# Substitutions in a helical minibinder against a DUF386 protein

## The starting design

The starting design was a 68-residue minibinder with two helices, set against a DUF386 domain-containing protein from Bacillota, or possibly one domain of it. All structures and effects on binding described here were computed, so they are presumably reasonable guesses, but none was measured.

Target sequence: MVKGYMDALPQYSQVGIPAECIEKISEYVNSWELAALPCGKYVIDGERIYVSIQEYETKSYGDCRFETHKRYADIQCILQGREQIWVTEQPLLTPDTEYDPKADIRFWKAGKASLLDLHAGELVILLPGEAHKPCVRSGDVGKVKKAVFKIAL

Starting binder sequence: SELERQLAAYKKEFFGYYDQYEELARQARSASRRQRRRLQREARQVKRKMKELVRRIKAVREQIRAAQ

Backbone model:
Amino acid sequence: MVKGYMDALPQYSQVGIPAECIEKISEYVNSWELAALPCGKYVIDGERIYVSIQEYETKSYGDCRFETHKRYADIQCILQGREQIWVTEQPLLTPDTEYDPKADIRFWKAGKASLLDLHAGELVILLPGEAHKPCVRSGDVGKVKKAVFKIAL
Amino acid sequence: SELERQLAAYKKEFFGYYDQYEELARQARSASRRQRRRLQREARQVKRKMKELVRRIKAVREQIRAAQ
């Protein structure tokens, strides 16, 4: 998993996401003001690449869940606001649910994790199997606008 | 409020154009070369309308924020 910056996105072509996918996502970021897009799901390349534009209020740590994905990698980009995303390796977590192939998600019970404190303009890259607990408040509860790119690997 | 109704109307119009844009892209993938060029031109026109709505949505959101 890699923490980075949206304006450096082309530099992350060797972190486990195919370079052609990074190129398509970079072109999309350059052609749209993501923070201005209405919330919703947008196709970039068929079912291979899409982006979900989301807006929500952050929650307390205990109200958020650790999750993993199996089919898709995430690039989570903070567009507005501030969010903590706690990250860890799956073997350090206890299973909570079975994998749901429809939603491409599995939830995990709490375990040891590292904090990533993300501000607007920052991103995290999460490969399939990399456990993360997103939507955690950073200080006070606050509104976040986020782009989540999904890349089928 | 009136601004919130306007915002909702712009979002609805935006997604109307987005559906058109995606339909044109879908048709272009299976079209002949001549038809593909026509469909691509139409898609670009729809995309321009979508971008104009994004500007309007941004402006209305700023007005709502300023009124709070």
């Amino acid at each position: 998993m890699v923490k980075g910056y949206m304006d450096a996105l082309p530099q992350y072509s060797q972190v486990g996401i195919p370079a052609e996918c990074i190129e398509k996502i970079s072109e999309y970021v350059n052609s749209w003001e993501l923070a201005a897009l209405p919330c919703g799901k947008y196709v970039i390349d068929g079912e291979r690449i899409y982006v979900s534009i989301q807006e929500y209020e952050t929650k307390s740590y205990g109200d958020c869940r650790f999750e993993t994905h199996k089919r898709y990698a995430d690039i989570q980009c903070i567009l507005q606001g501030r969010e903590q995303i706690w990250v860890t390796e799956q073997p350090l977590l206890t299973p909570d649910t079975e994998y749901d192939p429809k939603a491409d998600i599995r939830f995990w019970k709490a375990g040891k994790a590292s904090l990533l404190d993300l501000h607007a303009g920052e991103l995290v890259i999460l490969l399939p199997g990399e456990a993360h607990k997103p939507c955690v408040r950073s200080g006070d509860v606050g509104k976040v606008k986020k782009a989540v790119f999904k890349i089928a690997l | 409020s009136e601004l919130e109704r306007q915002l909702a109307a712009y979002k609805k119009e935006f997604f109307g154009y987005y559906d058109q844009y995606e339909e044109l892209a879908r048709q272009a993938r299976s079209a002949s070369r001549r038809q593909r060029r026509r469909l691509q031109r139409e898609a670009r026109q729809v995309k321009r309308k979508m971008k104009e709505l994004v500007r309007r949505i941004k402006a209305v959101r700023e007005q709502i924020r300023a009124a709070q």

On the binder's first helix, K11 rested on target P38, while F14 and F15 covered target P38 and Y42. Binder Y18 also lay against Y42 and hydrogen-bonded to the backbone of target V43.

On the second helix, K47, M50, K51 and V54 gathered around target W32. K51 also hydrogen-bonded to the backbone of target S31, and V54 touched target A36. Binder K58 formed a salt bridge with target E33, and binder R61 hydrogen-bonded to the backbone of A36, close to target K145.

Each mutant was made from the incumbent, the best design up to that point, and compared with it. Substitutions always refer to the binder.

## G16→A and A25→E

G16→A with A25→E gave a predicted gain, and this mutant became the incumbent. Neither first-helix position held a steady target contact before or after, so contacts did not explain the result. Alanine favors a helix more than glycine does, which may have helped.

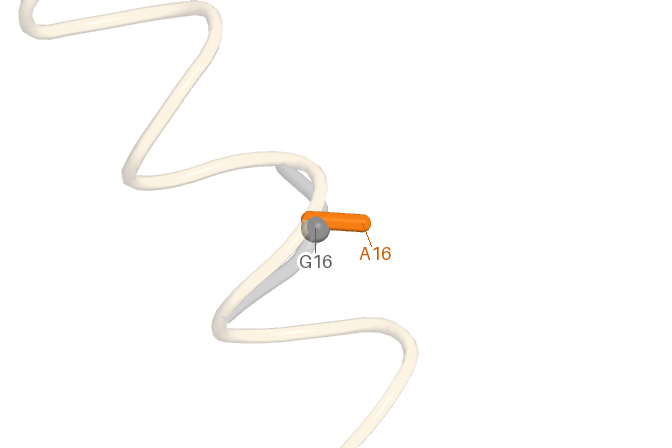
G16→A, with no target residue near enough to draw; close-ups show the old side chain in gray, the new in orange and target residues in blue. Throughout, dashed lines are the polar contacts of just the one model drawn; the discussion ignores those that don't recur across predictions.

## F14→N and K51→G

With F14→N and K51→G, predicted affinity fell sharply, and the binder could no longer be placed reliably. F14 had covered target L37, P38 and Y42, a largely nonpolar patch that a small amide would probably suit poorly. Glycine also removed the side chain that had reached target S31 and W32.

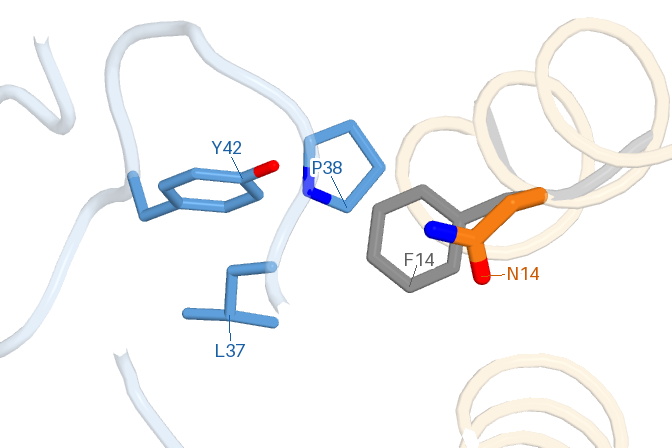
F14→N overlaid on the incumbent's pose, with target L37, P38 and Y42.

## F14→L and E22→D

The pairing of F14→L and E22→D scored far below the incumbent and left the pose uncertain. Leucine kept position 14 hydrophobic but lacked the flat ring that had met target L37, P38 and Y42. E22 had only grazed target V43, although aspartate, a poorer helix former, could have added to the cost.

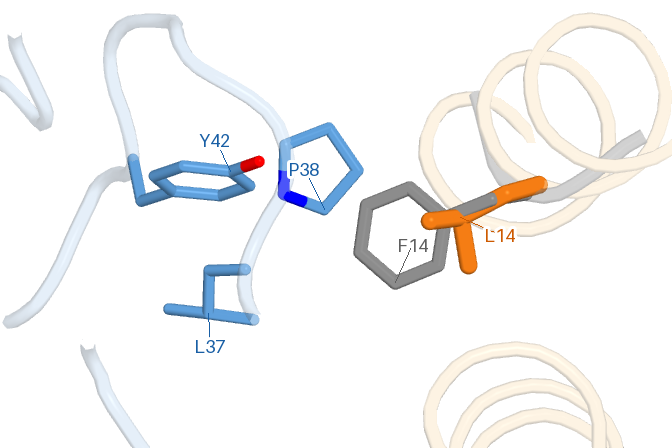
F14→L overlaid on the incumbent's pose, with target L37, P38 and Y42.

## F15→V and K47→Q

A large predicted loss followed F15→V and K47→Q, with no dependable binding mode. Valine was probably too short to span target P38 and Y42 as F15 had. Glutamine meanwhile replaced a lysine that had lain against target W32, so both helices were affected.

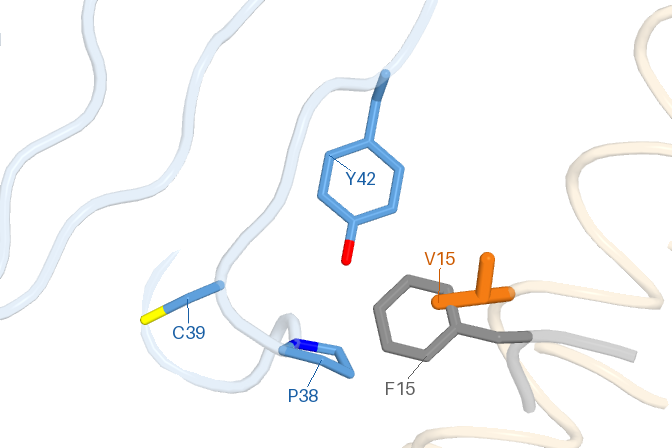
F15→V beside target P38, C39 and Y42.

## F14→Y and F15→Y

F14→Y together with F15→Y lowered predicted affinity steeply, and no convincing pose emerged. Both rings had rested on target P38 and Y42, and each gained only a hydroxyl. A buried hydroxyl needs room and a hydrogen-bond partner, and at least one of these may have lacked them.

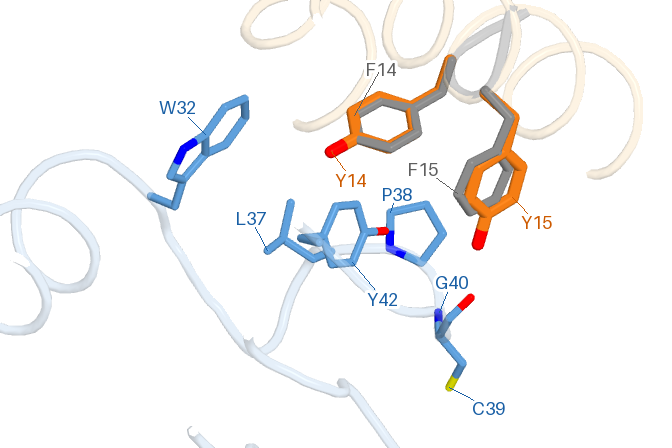
F14→Y and F15→Y overlaid on the incumbent's pose, with target W32, L37, P38, C39, G40 and Y42.

## F14→W and K58→Y

The mutant carrying F14→W and K58→Y scored below the incumbent and docked differently. W14 left the patch around target P38 for target K70, P128 and L153. Y58 gave up the salt bridge to target E33, settled among target residues including I17, P18 and I151, and hydrogen-bonded to the I151 backbone. These contacts belonged to another site, so they said little about the original one.

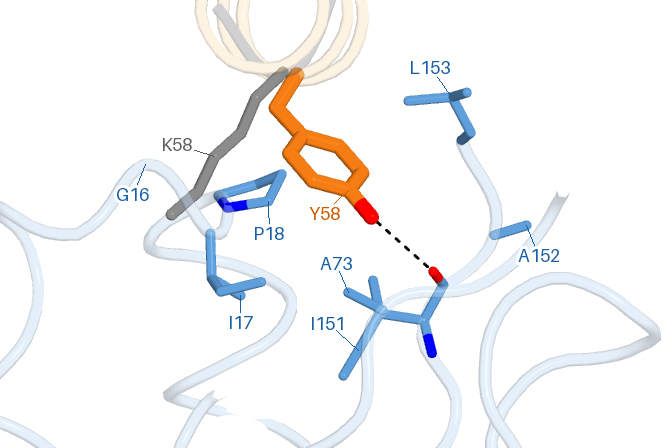
K58→Y with the old binder overlaid on the new pose, near target G16, I17, P18, A73 and I151 to L153.

## E22→M and R61→T

Predicted affinity rose with E22→M and R61→T, and both were carried forward. Where glutamate had merely brushed target V43, the flexible, nonpolar methionine packed against it. T61 made no steady contact, giving up the hydrogen bond to target A36 but also removing a positive charge near target K145. Binder I57 now reached target P38. Better packing and less repulsion were both plausible causes.

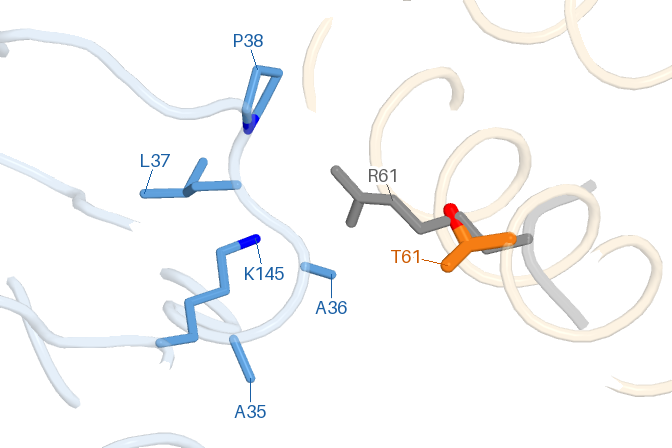
R61→T near target A35, A36, L37, P38 and K145.

## Y18→M, K47→L and K58→T

Combining Y18→M, K47→L and K58→T produced a large predicted loss and an unresolved pose. Methionine could not reproduce the tyrosine's ring contact with target Y42 or its hydrogen bond to target V43. The two lysines had engaged target W32 and E33, leaving several candidate causes.

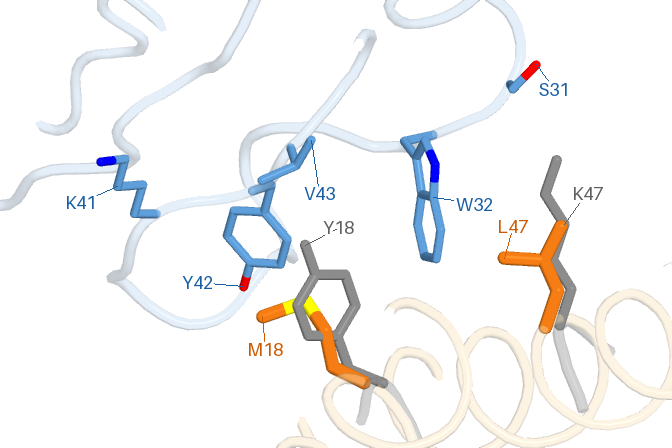
Y18→M and K47→L with target S31, W32, K41, Y42 and V43.

## K51→D, V54→Y and I57→M

K51→D, V54→Y and I57→M brought a predicted loss. D51 no longer reached target S31 or W32. Y54 left W32 to lie along target A36, L37 and P38, hydrogen-bonding to the A36 backbone, while M57 stayed on P38. The binder shifted: its K11 and F15 lost P38, and its Y18 found target Y28. The bulky tyrosine may have displaced the first helix.

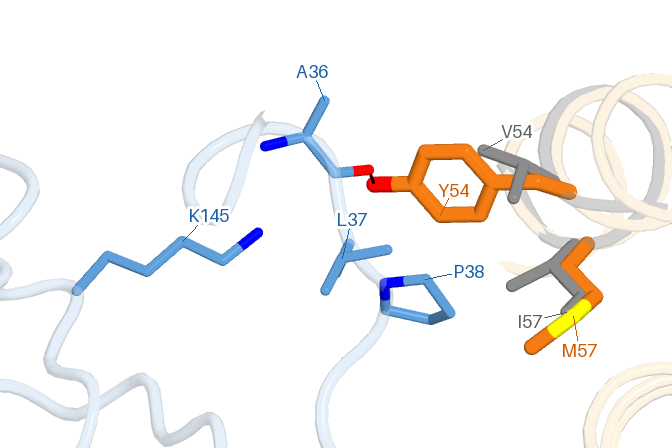
V54→Y and I57→M with the old binder overlaid on the new pose, beside target A36, L37, P38 and K145.

## M22→F and R65→H

Predicted affinity fell with M22→F and R65→H. Position 65 had no steady contact in either form. F22 met target I44 instead of V43, and the pose shifted, again taking binder K11 and F15 off target P38. A rigid ring perhaps fitted beside V43 less easily than methionine.

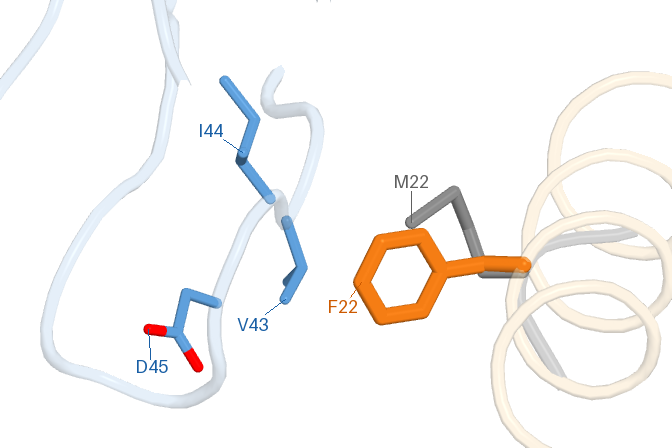
M22→F with the old binder overlaid on the new pose, beside target V43, I44 and D45.

## K51→T, V54→I and K58→E

The triple mutant K51→T, V54→I and K58→E scored about level with the incumbent and was not kept. T51 lost target S31 and W32, I54 moved from target W32 and A36 to P38, and E58 lost the salt bridge to target E33. New hydrogen bonds, from binder K11 to the target C39 backbone and from binder Y18 to target Y28, may have compensated. Neither K51 nor K58 appeared indispensable.

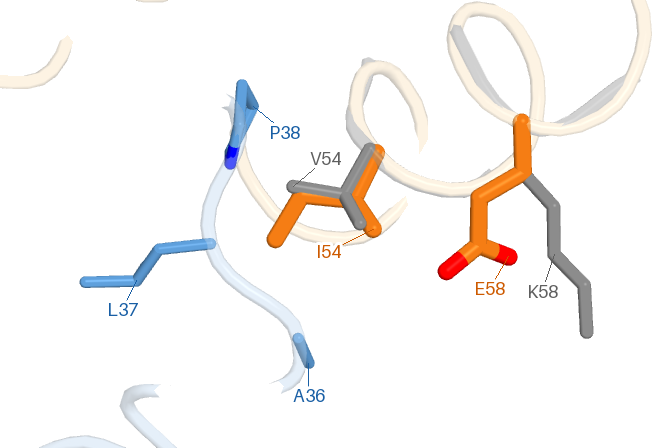
V54→I and K58→E with the old binder overlaid on the new pose, beside target A36, L37 and P38.

## F14→L, F15→Y and V54→L

F14→L, F15→Y and V54→L together scored below the incumbent, in a shifted pose. L14 kept only target P38 of its three partners. Y15 retained target Y42 and hydrogen-bonded to the target C39 backbone but left P38, and L54 came off target W32. Leucine at 14 and tyrosine at 15 could thus be accommodated in this setting, apparently with thinner packing.

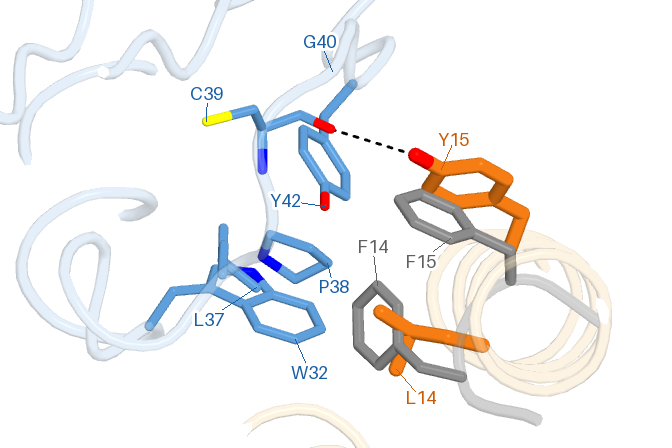
F14→L and F15→Y with target W32, L37, P38, C39, G40 and Y42.

## Y18→I and M50→F

Y18→I with M50→F caused a large predicted loss, and the binder had no trustworthy placement. Isoleucine offered neither a ring for target Y42 nor a hydroxyl for the target V43 backbone. Phenylalanine may also have crowded target W32, where the pliable M50 had sat.

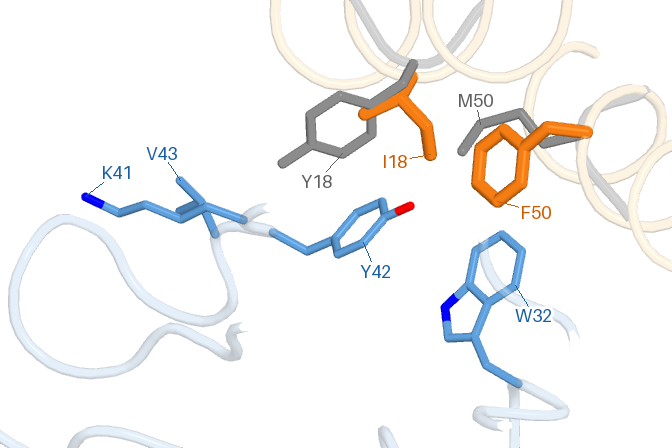
Y18→I and M50→F overlaid on the incumbent's pose, with target W32, K41, Y42 and V43.

## Y18→M, K51→D and V54→F

Predicted affinity dropped heavily with Y18→M, K51→D and V54→F, and the pose was again indeterminate. The substitutions removed the hydrogen-bonding groups that had met target V43 and S31, and put a ring where valine had fitted against target W32 and A36. All three mutants lacking Y18 had lost a reliable pose, which suggested an anchoring role, although each carried other changes.

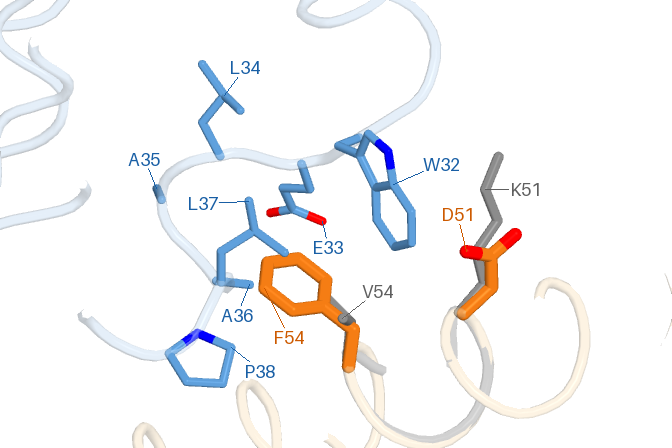
V54→F and K51→D overlaid on the incumbent's pose, with target W32 through P38.

## F15→W, Q40→E and A59→D

F15→W, Q40→E and A59→D scored above the incumbent and replaced it. W15 kept target P38 and Y42 and extended onto target G40, whose lack of a side chain presumably left room for the larger ring. Binder positions 40 and 59 made no steady contact before or after. Tryptophan was therefore the likeliest contributor, though it was not tested alone.

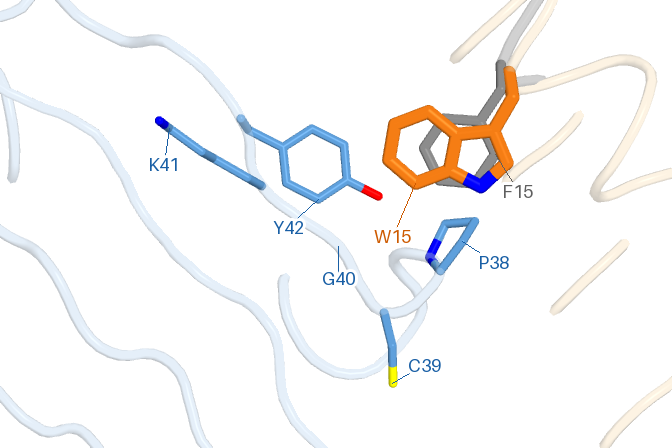
F15→W against target P38, C39, G40, K41 and Y42.

## W15→H and E62→R

W15→H and E62→R led to a large predicted loss. The smaller, more polar histidine held target Y42 but lost P38 and G40. Binder M22 also came off target V43, and binder K51 off target S31 and W32. Position 62 had no steady contact either way, which pointed toward the histidine.

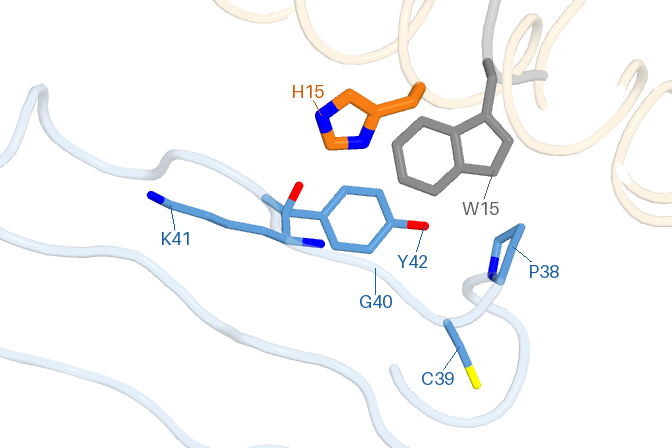
W15→H beside target P38, C39, G40, K41 and Y42.

## W15→H and V46→A

Paired with V46→A, W15→H scored far below the incumbent. The pose shifted, and H15 left target P38, G40 and Y42 for V43 and I44, hydrogen-bonding to the V43 backbone. Position 46 had no steady target contact with either side chain. Two large losses with different partner substitutions strengthened the inference that histidine covered this patch poorly.

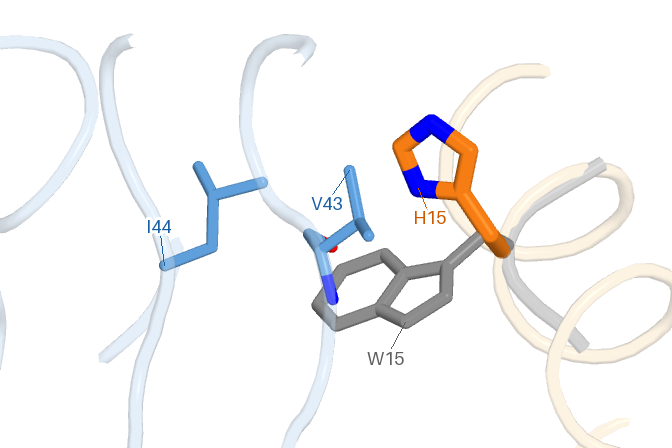
W15→H with the old binder overlaid on the new pose, beside target V43 and I44.

## K51→Q and I57→T

K51→Q with I57→T reduced predicted affinity greatly. Q51 still touched target W32 but lost the hydrogen bond to target S31. The smaller, polar T57 lost target P38, and binder K58 came away from target E33 and A36. Since an earlier mutant had broken even without K51, the lost packing at 57 may have mattered more, but the two were not separated.

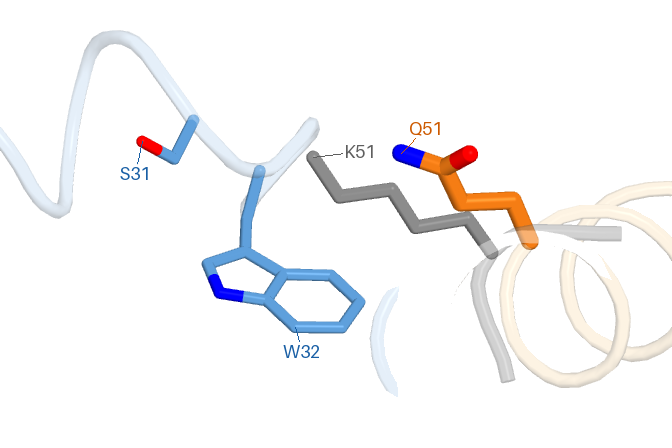
K51→Q beside target S31 and W32.

## The final design and what the target wants

The best design carried G16→A, A25→E, E22→M, R61→T, F15→W, Q40→E and A59→D. It showed a large predicted gain over the start, with a confidently modelled interface.

Final binder sequence: SELERQLAAYKKEFWAYYDQYMELERQARSASRRQRRRLEREARQVKRKMKELVRRIKDVTEQIRAAQ

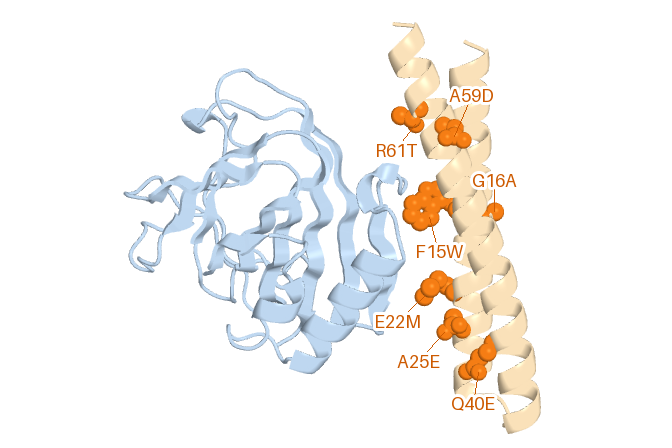
The final complex, with the target in pale blue, the binder in pale orange and side chains that differ from the start as orange spheres.

The predictions favor three aromatic side chains on the binder's first helix: phenylalanine at 14 over target P38 and Y42, tryptophan at 15 reaching target G40 as well, and tyrosine at 18 meeting Y42 and the target V43 backbone. Methionine at 22 appears to extend this surface onto V43.

On the second helix, they favor modest nonpolar side chains, with M50 and V54 against target W32 and I57 on target P38. Binder K47, K51 and K58 add contacts with target S31, W32 and E33, although the last two lysines were replaceable in one combination. A neutral residue at 61 may avoid repelling target K145.

The predictions disfavor replacing F14 or Y18, small or more polar residues at 15, rings at 22, 50 or 54, and probably threonine at 57. Because substitutions always came in groups, each preference remains an inference. New hydrogen bonds generally did not make up for lost packing around target P38 and Y42.